Designing an antibody Fv against a Pseudomonas aldolase

How does an antibody hold a surface where opposite charges sit beside greasy side chains? This site on Pseudomonas 4-hydroxy-4-methyl-2-oxoglutarate aldolase mixes arginine, lysine and glutamate with valine and leucine, across helices and loops with exposed backbone. Any polar group the binder covers gives up water and needs a partner in return.

The target sequence is: MTTCSSRVSTADLCDLYWDSIGPNIQQAFPGLVSLGGKRTCAGRAMTVTCVDDNVLIRELVSSPGNGQVLVIDGGASANRALLGDVQTAKAMNNGWAGLVINGYVRDRELLALLPFAVFALGTVPLRPLKTGAGHLGGAVSFLNITIAQGDWVYVDSDGLIVSKRALELPAEALTEQ

The starting Fv is: VH: QVQLVQSGAEVKKPGSSVKVSCKASGGTFSNLDISWVRQAPGQGLEWMGWIDNDEVEINYAQKFQGRVIITADESSNTAYMELNSLKSEDTAVYYCAKYARIDLDRPSDQPSDIRFIWGQGTMVTVSS VL: DIVLTQTPLSLPVSLGDQASISCRSSQSLLYGSGDTLLHWYLQKPGQSPKLLIYKASNRSSGVPDRFSGSGSGTDFTLKISRVEAEDLGVYFCSQNYQDPILTFGAGTKLELK

This is the structural model for those sequences.
């Protein structure tokens, strides 16, 4: 079936850009699971580091996303969720393309109802702290990749790839099938 | 500039109640996570309680449990603190405070300045 | 609740002096990613508290570089390298490690000799 014109396929991108894997395109190790109602997203990364705390995340998702992917490095901490359905809906409504989270979220059943991409390590039920811990921007490293602010990220159920430059997207990839 | 603007000073009799408002202005607020802190004349700061309206969570300091009611109205970006059964020792300046982004023109690719900001305070005087 | 003990409670100075204020926490305030959840405020007469230093050592935007914070774990220091007239007032340390509970030191009054 070739009719899904907006679908991101990380496997198809890797096949198309096969000679750039390594020097220009990074593939993340497995570990992310798709928790939102939309199972793909792509865009420039906006990065944030927040362990167990979501003050910075709440301020970002309340701002215009401009089609960016919010990349949240929670240090893989399972002590507390970084957000749930309320903050995710704010991200969706403010034009973010999706969330990629090195950490845990909550409200899984409600997240699945949002037509929005959420990729995280899993879920835990405890709410985040509101202390303001963390920092915005810079590079984040997890799952054997490094993502700088402004890097291009592409994520689906197979995984996550990161590129310094925009990759040609799904209309070309879909027509090849 | 993002500000927390509180209601004006009040003079109350013992046994009555006071309701102090705290309105977030000068920006877009989708989060009403407000702390309430008071300061008696010549004294230090004392936390009274906190509300996070998004998570539907309210916590009160033990000292005020049963006398304080903290609420929020997202439609008006206003939080309220009501203190009942007032005593003379409740004479104080009452503050609201929250984390807020203060650089309202921040481009999405630049660091944000997020501070814990305070309202101007509301003097409540309890006298017979 | 976490108790914050400030010393001294009163600090007489001359303009141009260095000032040093101590805050001791009843338990460690080190959390998460290595952030230390101890903050310093200045309150001038008739005004609300103004944030000076957050997370032990970071100056808030617009705060002069004569202010510095240090310490970790339980012992913290605020220093003013050269006191100016505008620095007079009461300094408080505060913690939010016990989110949502805030506690405060008793305050240090910085005043002219």
């Amino acid at each position: 079936m070739t009719t899904c014109s907006s679908r991101v396929s990380t496997a198809d991108l890797c096949d198309l850009y096969w000679d750039s894997i390594g020097p220009n395109i990074q593939q993340a190790f497995p570990g992310l699971v798709s928790l939102g109602g939309k199972r793909t997203c792509a865009g420039r990364a906006m990065t944030v580091t927040c362990v167990d705390d979501n003050v910075l995340i709440r301020e970002l998702v309340s701002s215009p996303g401009n089609g960016q992917v919010l990349v949240i490095d929670g240090g893989a901490s399972a002590n507390r969720a970084l957000l749930g359905d309320v903050q995710t809906a704010k991200a969706m409504n403010n034009g973010w393309a999706g969330l990629v989270i090195n950490g845990y979220v909550r409200d899984r059943e409600l997240l699945a109802l949002l037509p929005f991409a959420v990729f995280a390590l899993g879920t835990v039920p405890l709410r985040p702290l509101k202390t303001g811990a963390g920092h915005l921007g810079g590079a984040v490293s997890f799952l054997n990749i490094t993502i700088a602010q402004g890097d291009w990220v592409y994520v689906d159920s197979d995984g996550l790839i990161v590129s310094k430059r925009a990759l040609e997207l799904p209309a070309e990839a879909l027509t090849e099938q | 500039q993002v500000q927390l603007v509180q209601s004006g000073a009040e003079v109350k009799k013992p046994g009555s109640s006071v309701k102090v408002s705290c309105k977030a202005s000068g920006g877009t607020f989708s989060n009403l996570d407000i702390s309430w802190v008071r300061q008696a004349p010549g004294q230090g700061l004392e936390w009274m309680g906190w509300i996070d309206n998004d998570e539907v969570e309210i916590n009160y300091a033990q000292k005020f449990q049963g006398r304080v009611i903290i609420t929020a109205d997202e439609s008006s970006n206003t939080a309220y603190m009501e203190l009942n059964s007032l005593k003379s020792e409740d004479t104080a300046v009452y503050y609201c405070a929250k984390y807020a982004r203060i650089d309202l023109d921040r481009p999405s690719d630049q660091p944000s300045d997020i501070r814990f900001i305070w309202g101007q305070g509301t003097m409540v005087t309890v006298s017979s | 609740d976490i108790v914050l003990t400030q010393t001294p409670l009163s600090l007489p100075v001359s303009l141009g002096d260095q000032a040093s204020i101590s805050c001791r926490s009843s338990q460690s305030l080190l959390y998460g990613s290595g952030d230390t959840l101890l903050h310093w405020y200045l309150q001038k007469p008739g005004q609300s508290p103004k944030l000076l230093i957050y997370k032990a050592s970071n100056r808030s935007s617009g705060v002069p570089d004569r202010f510095s914070g240090s310490g970790s774990g339980t012992d913290f220091t605020l220093k003013i390298s050269r006191v100016e007239a505008e620095d007079l007032g009461v300094y408080f340390c505060s913690q939010n490690y016990q989110d949502p509970i805030l506690t405060f030191g008793a305050g240090t009054k910085l005043e002219l000799k």

Every structure and effect here is computed, and none has been confirmed by experiment. Numbering runs sequentially along each chain. Binder residues carry VH or VL, and unlabelled residues belong to the target. Each candidate is built on the best design so far, called the parent sequence.

The first candidate, VH Ser108Glu/VL Asp99Gly, is set against the starting Fv, and its predicted binding is superior. In CDR-L3, VL Gly99 gives up the aspartate's salt bridge to Arg127 and only grazes Lys130 and Thr131. VH position 108, in CDR-H3, stays peripheral. Elsewhere, VH Asp33 gains a salt bridge to Arg58, and VL Tyr31 a hydrogen bond to the Val51 backbone. Neither mutation can be credited alone, and both carry forward.

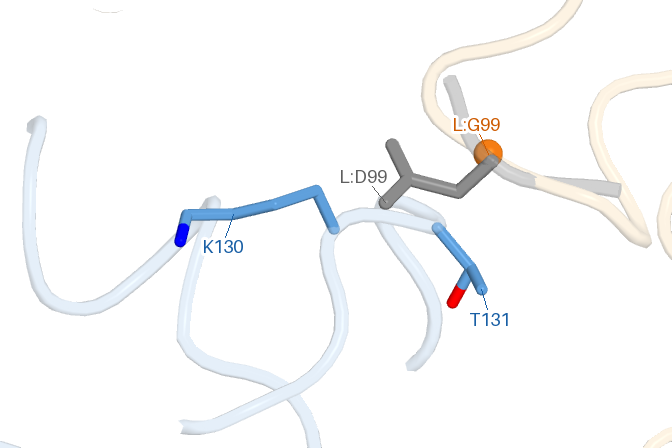
VL Asp99Gly near Lys130 and Thr131, with the old binder laid onto the new pose, the old side chain gray, the new one orange and target residues blue. Throughout, dashed lines are the polar contacts of just the one model drawn; the text counts only contacts that most of the models share.

The VH Asp113Asn candidate is predicted to engage the target about as strongly as the parent sequence. Both side chains just brush Leu136 from CDR-H3, so the aspartate's charge seems dispensable. The parent stays.

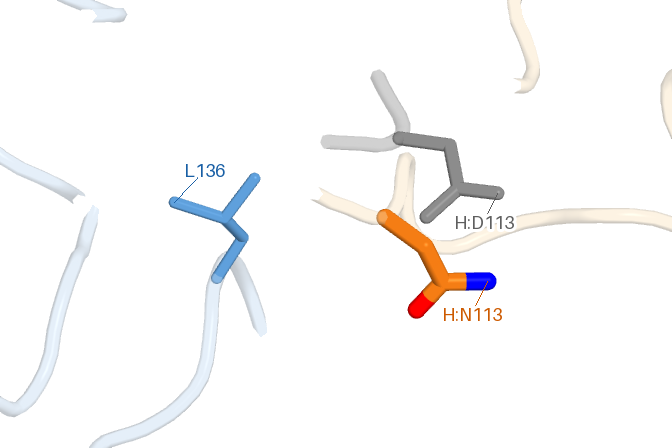
VH Asp113Asn beside Leu136.

Once VH Tyr99Arg/VL Gly99Pro is made, the modelled grip is far looser. VH Tyr99, in CDR-H3, lies against Val55, Glu59 and Gly132, whereas arginine keeps only Val55. The proline packs on Lys130 and Thr131, but the pose shifts and the salt bridges from VH Asp33 to Arg58 and VH Lys98 to Glu59 disappear. Either mutation could be responsible, and both are dropped.

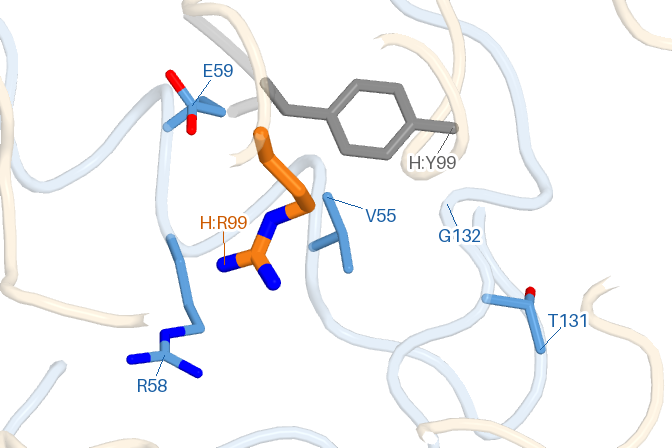
VH Tyr99Arg with Val55, Arg58, Glu59, Thr131 and Gly132.

Against the parent sequence, VH Asp33Ala/VL Gly99Asp shows inferior predicted binding. Alanine relieves a like-charge approach to Glu59 but forfeits the CDR-H1 salt bridge to Arg58. The restored VL aspartate hydrogen-bonds to the Lys130 backbone without recovering Arg127. Losing the bridge is a plausible cost, though the pairing prevents a firm attribution.

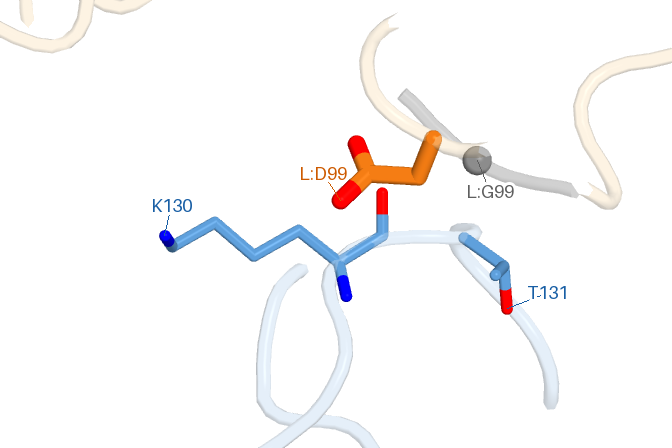
VL Gly99Asp beside Lys130 and Thr131.

With VH Phe29Ser, the Fv is expected to engage the target more strongly than its parent. The CDR-H1 phenylalanine has no steady target contact, while serine hydrogen-bonds to Glu59. VH Ser30 also gains a backbone-to-backbone hydrogen bond with Ser62, and the VH Arg101 backbone bonds to Glu59. The small hydroxyl side chain probably helps the loop settle against the helix, despite some lost VL hydrogen bonds. This becomes the parent sequence.

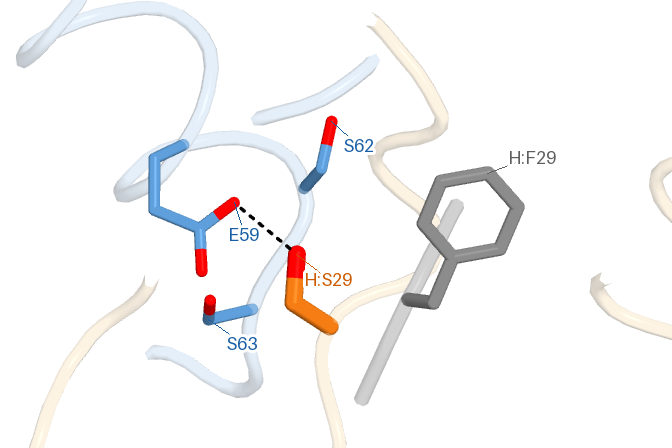
VH Phe29Ser with Glu59, Ser62 and Ser63.

Making VH Arg101Tyr loosens the predicted grip. The CDR-H3 arginine packs on Met46 and Leu136, with its backbone bonded to Glu59. Tyrosine bonds to the Leu56 backbone and lies against Leu56, Glu59, Leu60 and Leu136, but VH Ile114 loses Leu60 and Leu136. The ring seems to compete for a surface that is already well covered.

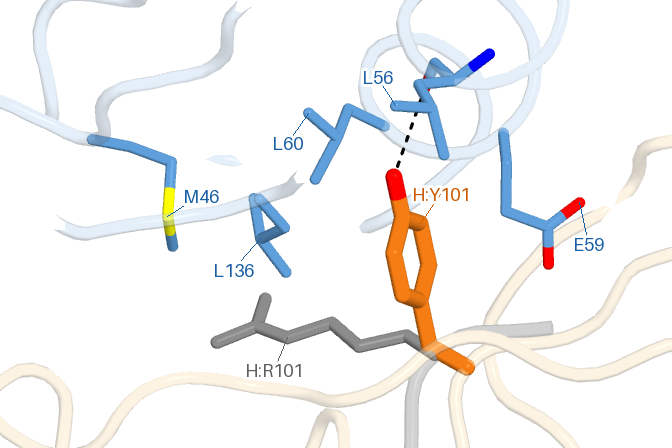
VH Arg101Tyr among Met46, Leu56, Glu59, Leu60 and Leu136.

Set against the parent sequence, VH Asp113Glu is computed to bind better. Like aspartate and asparagine, glutamate only brushes Leu136. Farther away, VH Asp52 gains packing on Arg58 and VL Leu37 loses Thr131. These contacts do not clearly explain the gain, but the mutation carries forward.

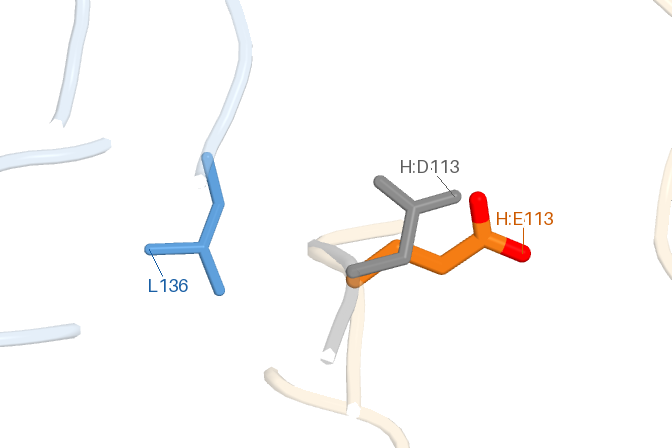
VH Asp113Glu beside Leu136.

The VH Ser29Gly/Ser30Asn candidate engages the target less strongly than its parent in the prediction. Glycine has no hydroxyl to offer Glu59, and the asparagine merely skims Ser62 and Lys90, without the backbone bond to Ser62. Together they appear to undo the CDR-H1 hydrogen bonding, so both serines stay.

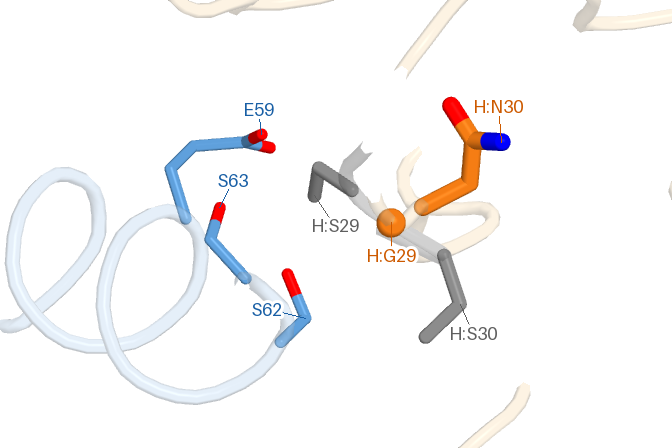
VH Ser29Gly/Ser30Asn near Glu59, Ser62 and Ser63.

After VH Asn31Lys/Asp33Glu, the Fv is expected to hold on far more loosely. The charges look well matched: lysine forms a salt bridge with Glu59, where asparagine only packed, and glutamate keeps the bridge to Arg58. However, VH Asp54 loses its hydrogen bond to Gln87, and VH Ile114 loses Leu60. The longer CDR-H1 side chains may crowd the helix, though their effects cannot be separated.

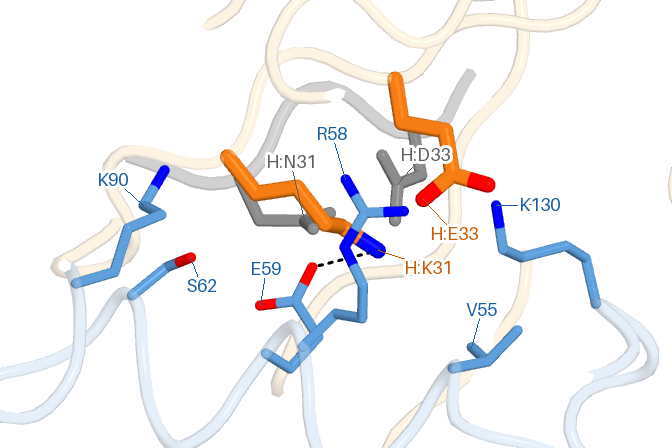
VH Asn31Lys/Asp33Glu with Arg58, Glu59 and nearby target residues.

Compared with the parent sequence, VL Gly99Arg has inferior modelled binding. Arginine packs on Lys130 and bonds to its backbone, where glycine hardly touches, but VL Asn96 loses its bond to the Thr131 backbone. A side chain here may disturb the fit of CDR-L3, which would agree with the paired aspartate and proline candidates.

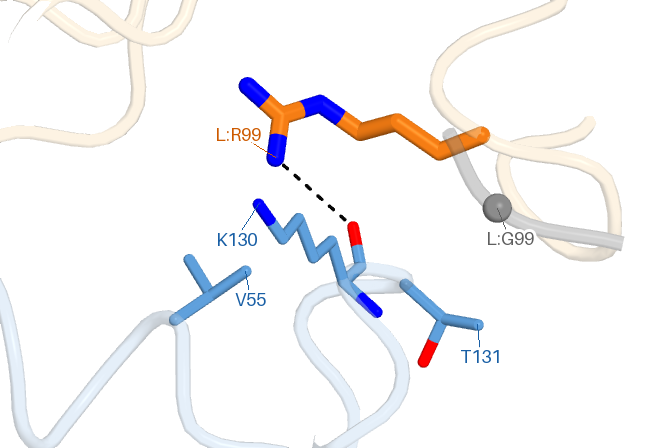
VL Gly99Arg with Val55, Lys130 and Thr131.

The VH Asn31Gln candidate is predicted to engage less strongly than its parent. The longer amide packs on Arg58 instead of Glu59, and VH Asp52 loses its own packing on Arg58. As with lysine, extra reach seems a poor fit at this position.

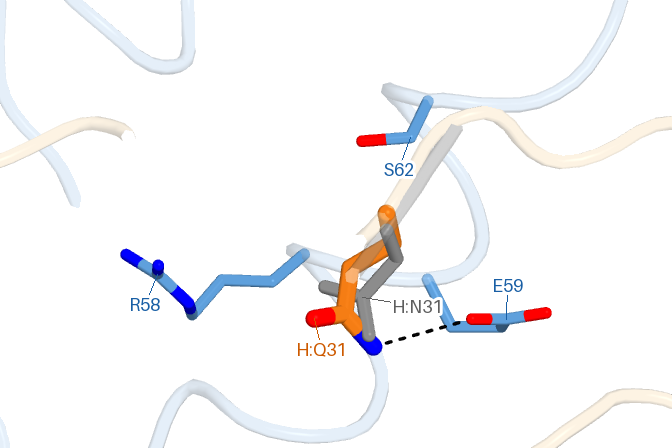
VH Asn31Gln near Arg58, Glu59 and Ser62.

Once VL Pro100Asp is in place, the computed grip is much looser. Either residue only grazes Lys130, and new salt bridges appear elsewhere, so the contacts do not account for the drop. Proline restricts the backbone and may be holding CDR-L3 in shape.

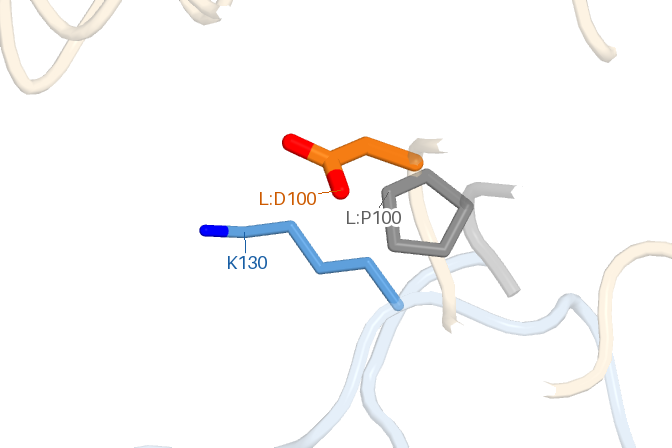
VL Pro100Asp beside Lys130.

The predicted binding of VH Pro111Asp is indistinguishable from that of the parent sequence. This CDR-H3 proline just reaches Gln149, and aspartate makes no steady contact. The position appears to contribute little, and the parent stays.

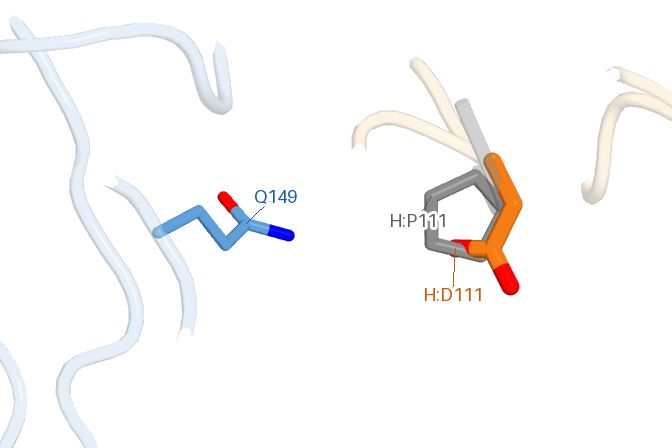
VH Pro111Asp near Gln149.

With VH Ile114Tyr, the Fv is modelled to engage far less strongly. The CDR-H3 isoleucine sits against Leu56, Glu59, Leu60 and Leu136. Tyrosine misses Leu60, while VH Thr28 loses Pro64 and VH Arg101 loses its backbone bond to Glu59. A compact, branched side chain probably suits these leucines better than a long, flat ring.

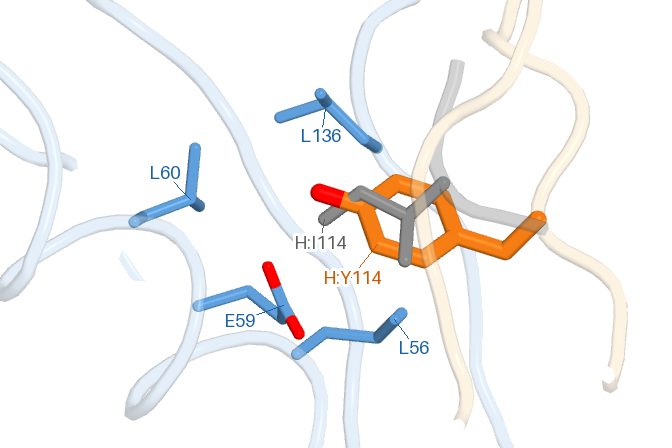
VH Ile114Tyr among Leu56, Glu59, Leu60 and Leu136.

Introducing VH Ser29Asn is expected to loosen the grip. Asparagine can donate hydrogen bonds, yet it misses Glu59 and only brushes Ser62. The backbone bonds from VH Ser30 and VH Arg101 go too. Alongside phenylalanine and glycine, this suggests that serine's size and hydroxyl placement both matter.

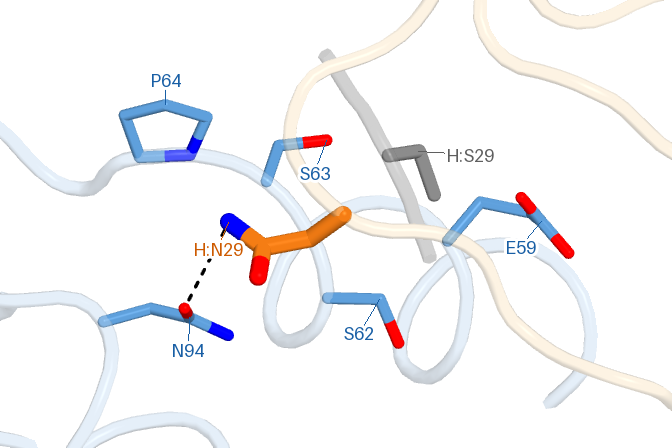
VH Ser29Asn near Glu59, Ser62, Ser63 and Pro64.

Set against the parent sequence, VH Tyr99Trp is predicted to bind about equally well. Tryptophan packs on Val55 and Gly132 just as tyrosine does, so either aromatic face seems adequate. Tyrosine stays.

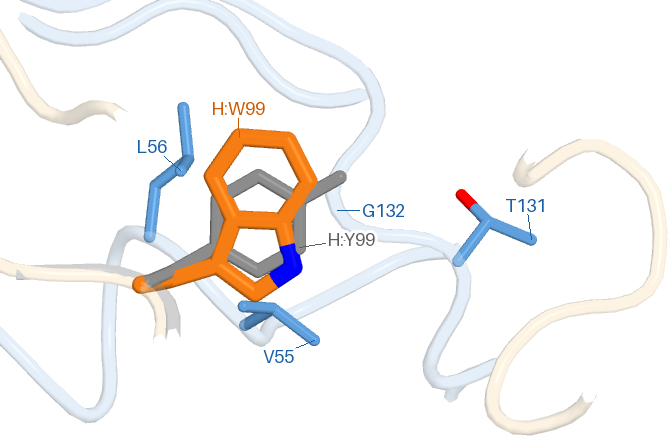
VH Tyr99Trp with Val55, Leu56, Thr131 and Gly132.

The best design overall carries VH Phe29Ser/Ser108Glu/Asp113Glu and VL Asp99Gly. It is predicted to bind far better than the starting Fv, and its interface is modelled with confidence.

Its sequence is: VH: QVQLVQSGAEVKKPGSSVKVSCKASGGTSSNLDISWVRQAPGQGLEWMGWIDNDEVEINYAQKFQGRVIITADESSNTAYMELNSLKSEDTAVYYCAKYARIDLDRPEDQPSEIRFIWGQGTMVTVSS VL: DIVLTQTPLSLPVSLGDQASISCRSSQSLLYGSGDTLLHWYLQKPGQSPKLLIYKASNRSSGVPDRFSGSGSGTDFTLKISRVEAEDLGVYFCSQNYQGPILTFGAGTKLELK

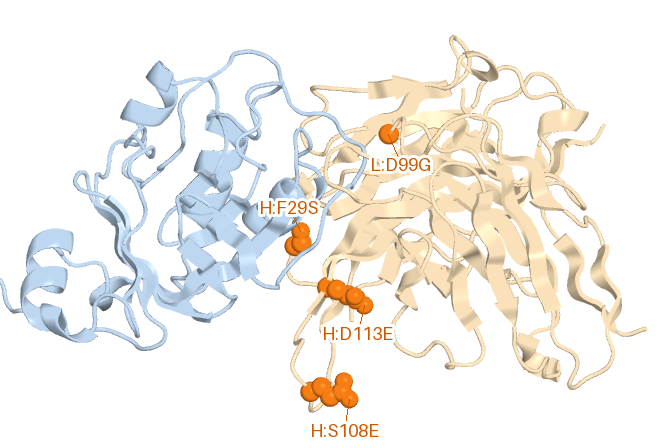
The final complex, with the target pale blue, the binder pale orange and side chains that differ from the start as orange spheres.

For this target, the predictions favor short polar side chains against the helix bearing Arg58 and Glu59. Serine at VH 29 bonds to Glu59, asparagine at VH 31 packs on it, and the VH Ser30 backbone meets Ser62. Complementary charges surround them: VH Asp33 and VH Asp52 pair with Arg58, VH Lys98 with Glu59, and VH Asp54 with Lys90.

The nonpolar surface is best served by isoleucine at VH 114 against the leucines, with arginine beside it at VH 101 and an aromatic ring at VH 99 over Val55 and Gly132. VL Tyr31, VL Lys55 and VL Asn96 hydrogen-bond to exposed target backbone. The predictions also prefer glycine and proline at VL 99 and 100, and glutamate at VH 113, although direct contacts say little about why.

The changes to avoid are longer side chains at VH 29 and 31, tyrosine at VH 101 or 114, arginine at VL 99 and aspartate at VL 100. In these models, a new salt bridge or extra packing often fails to pay when neighbouring contacts are lost along the way.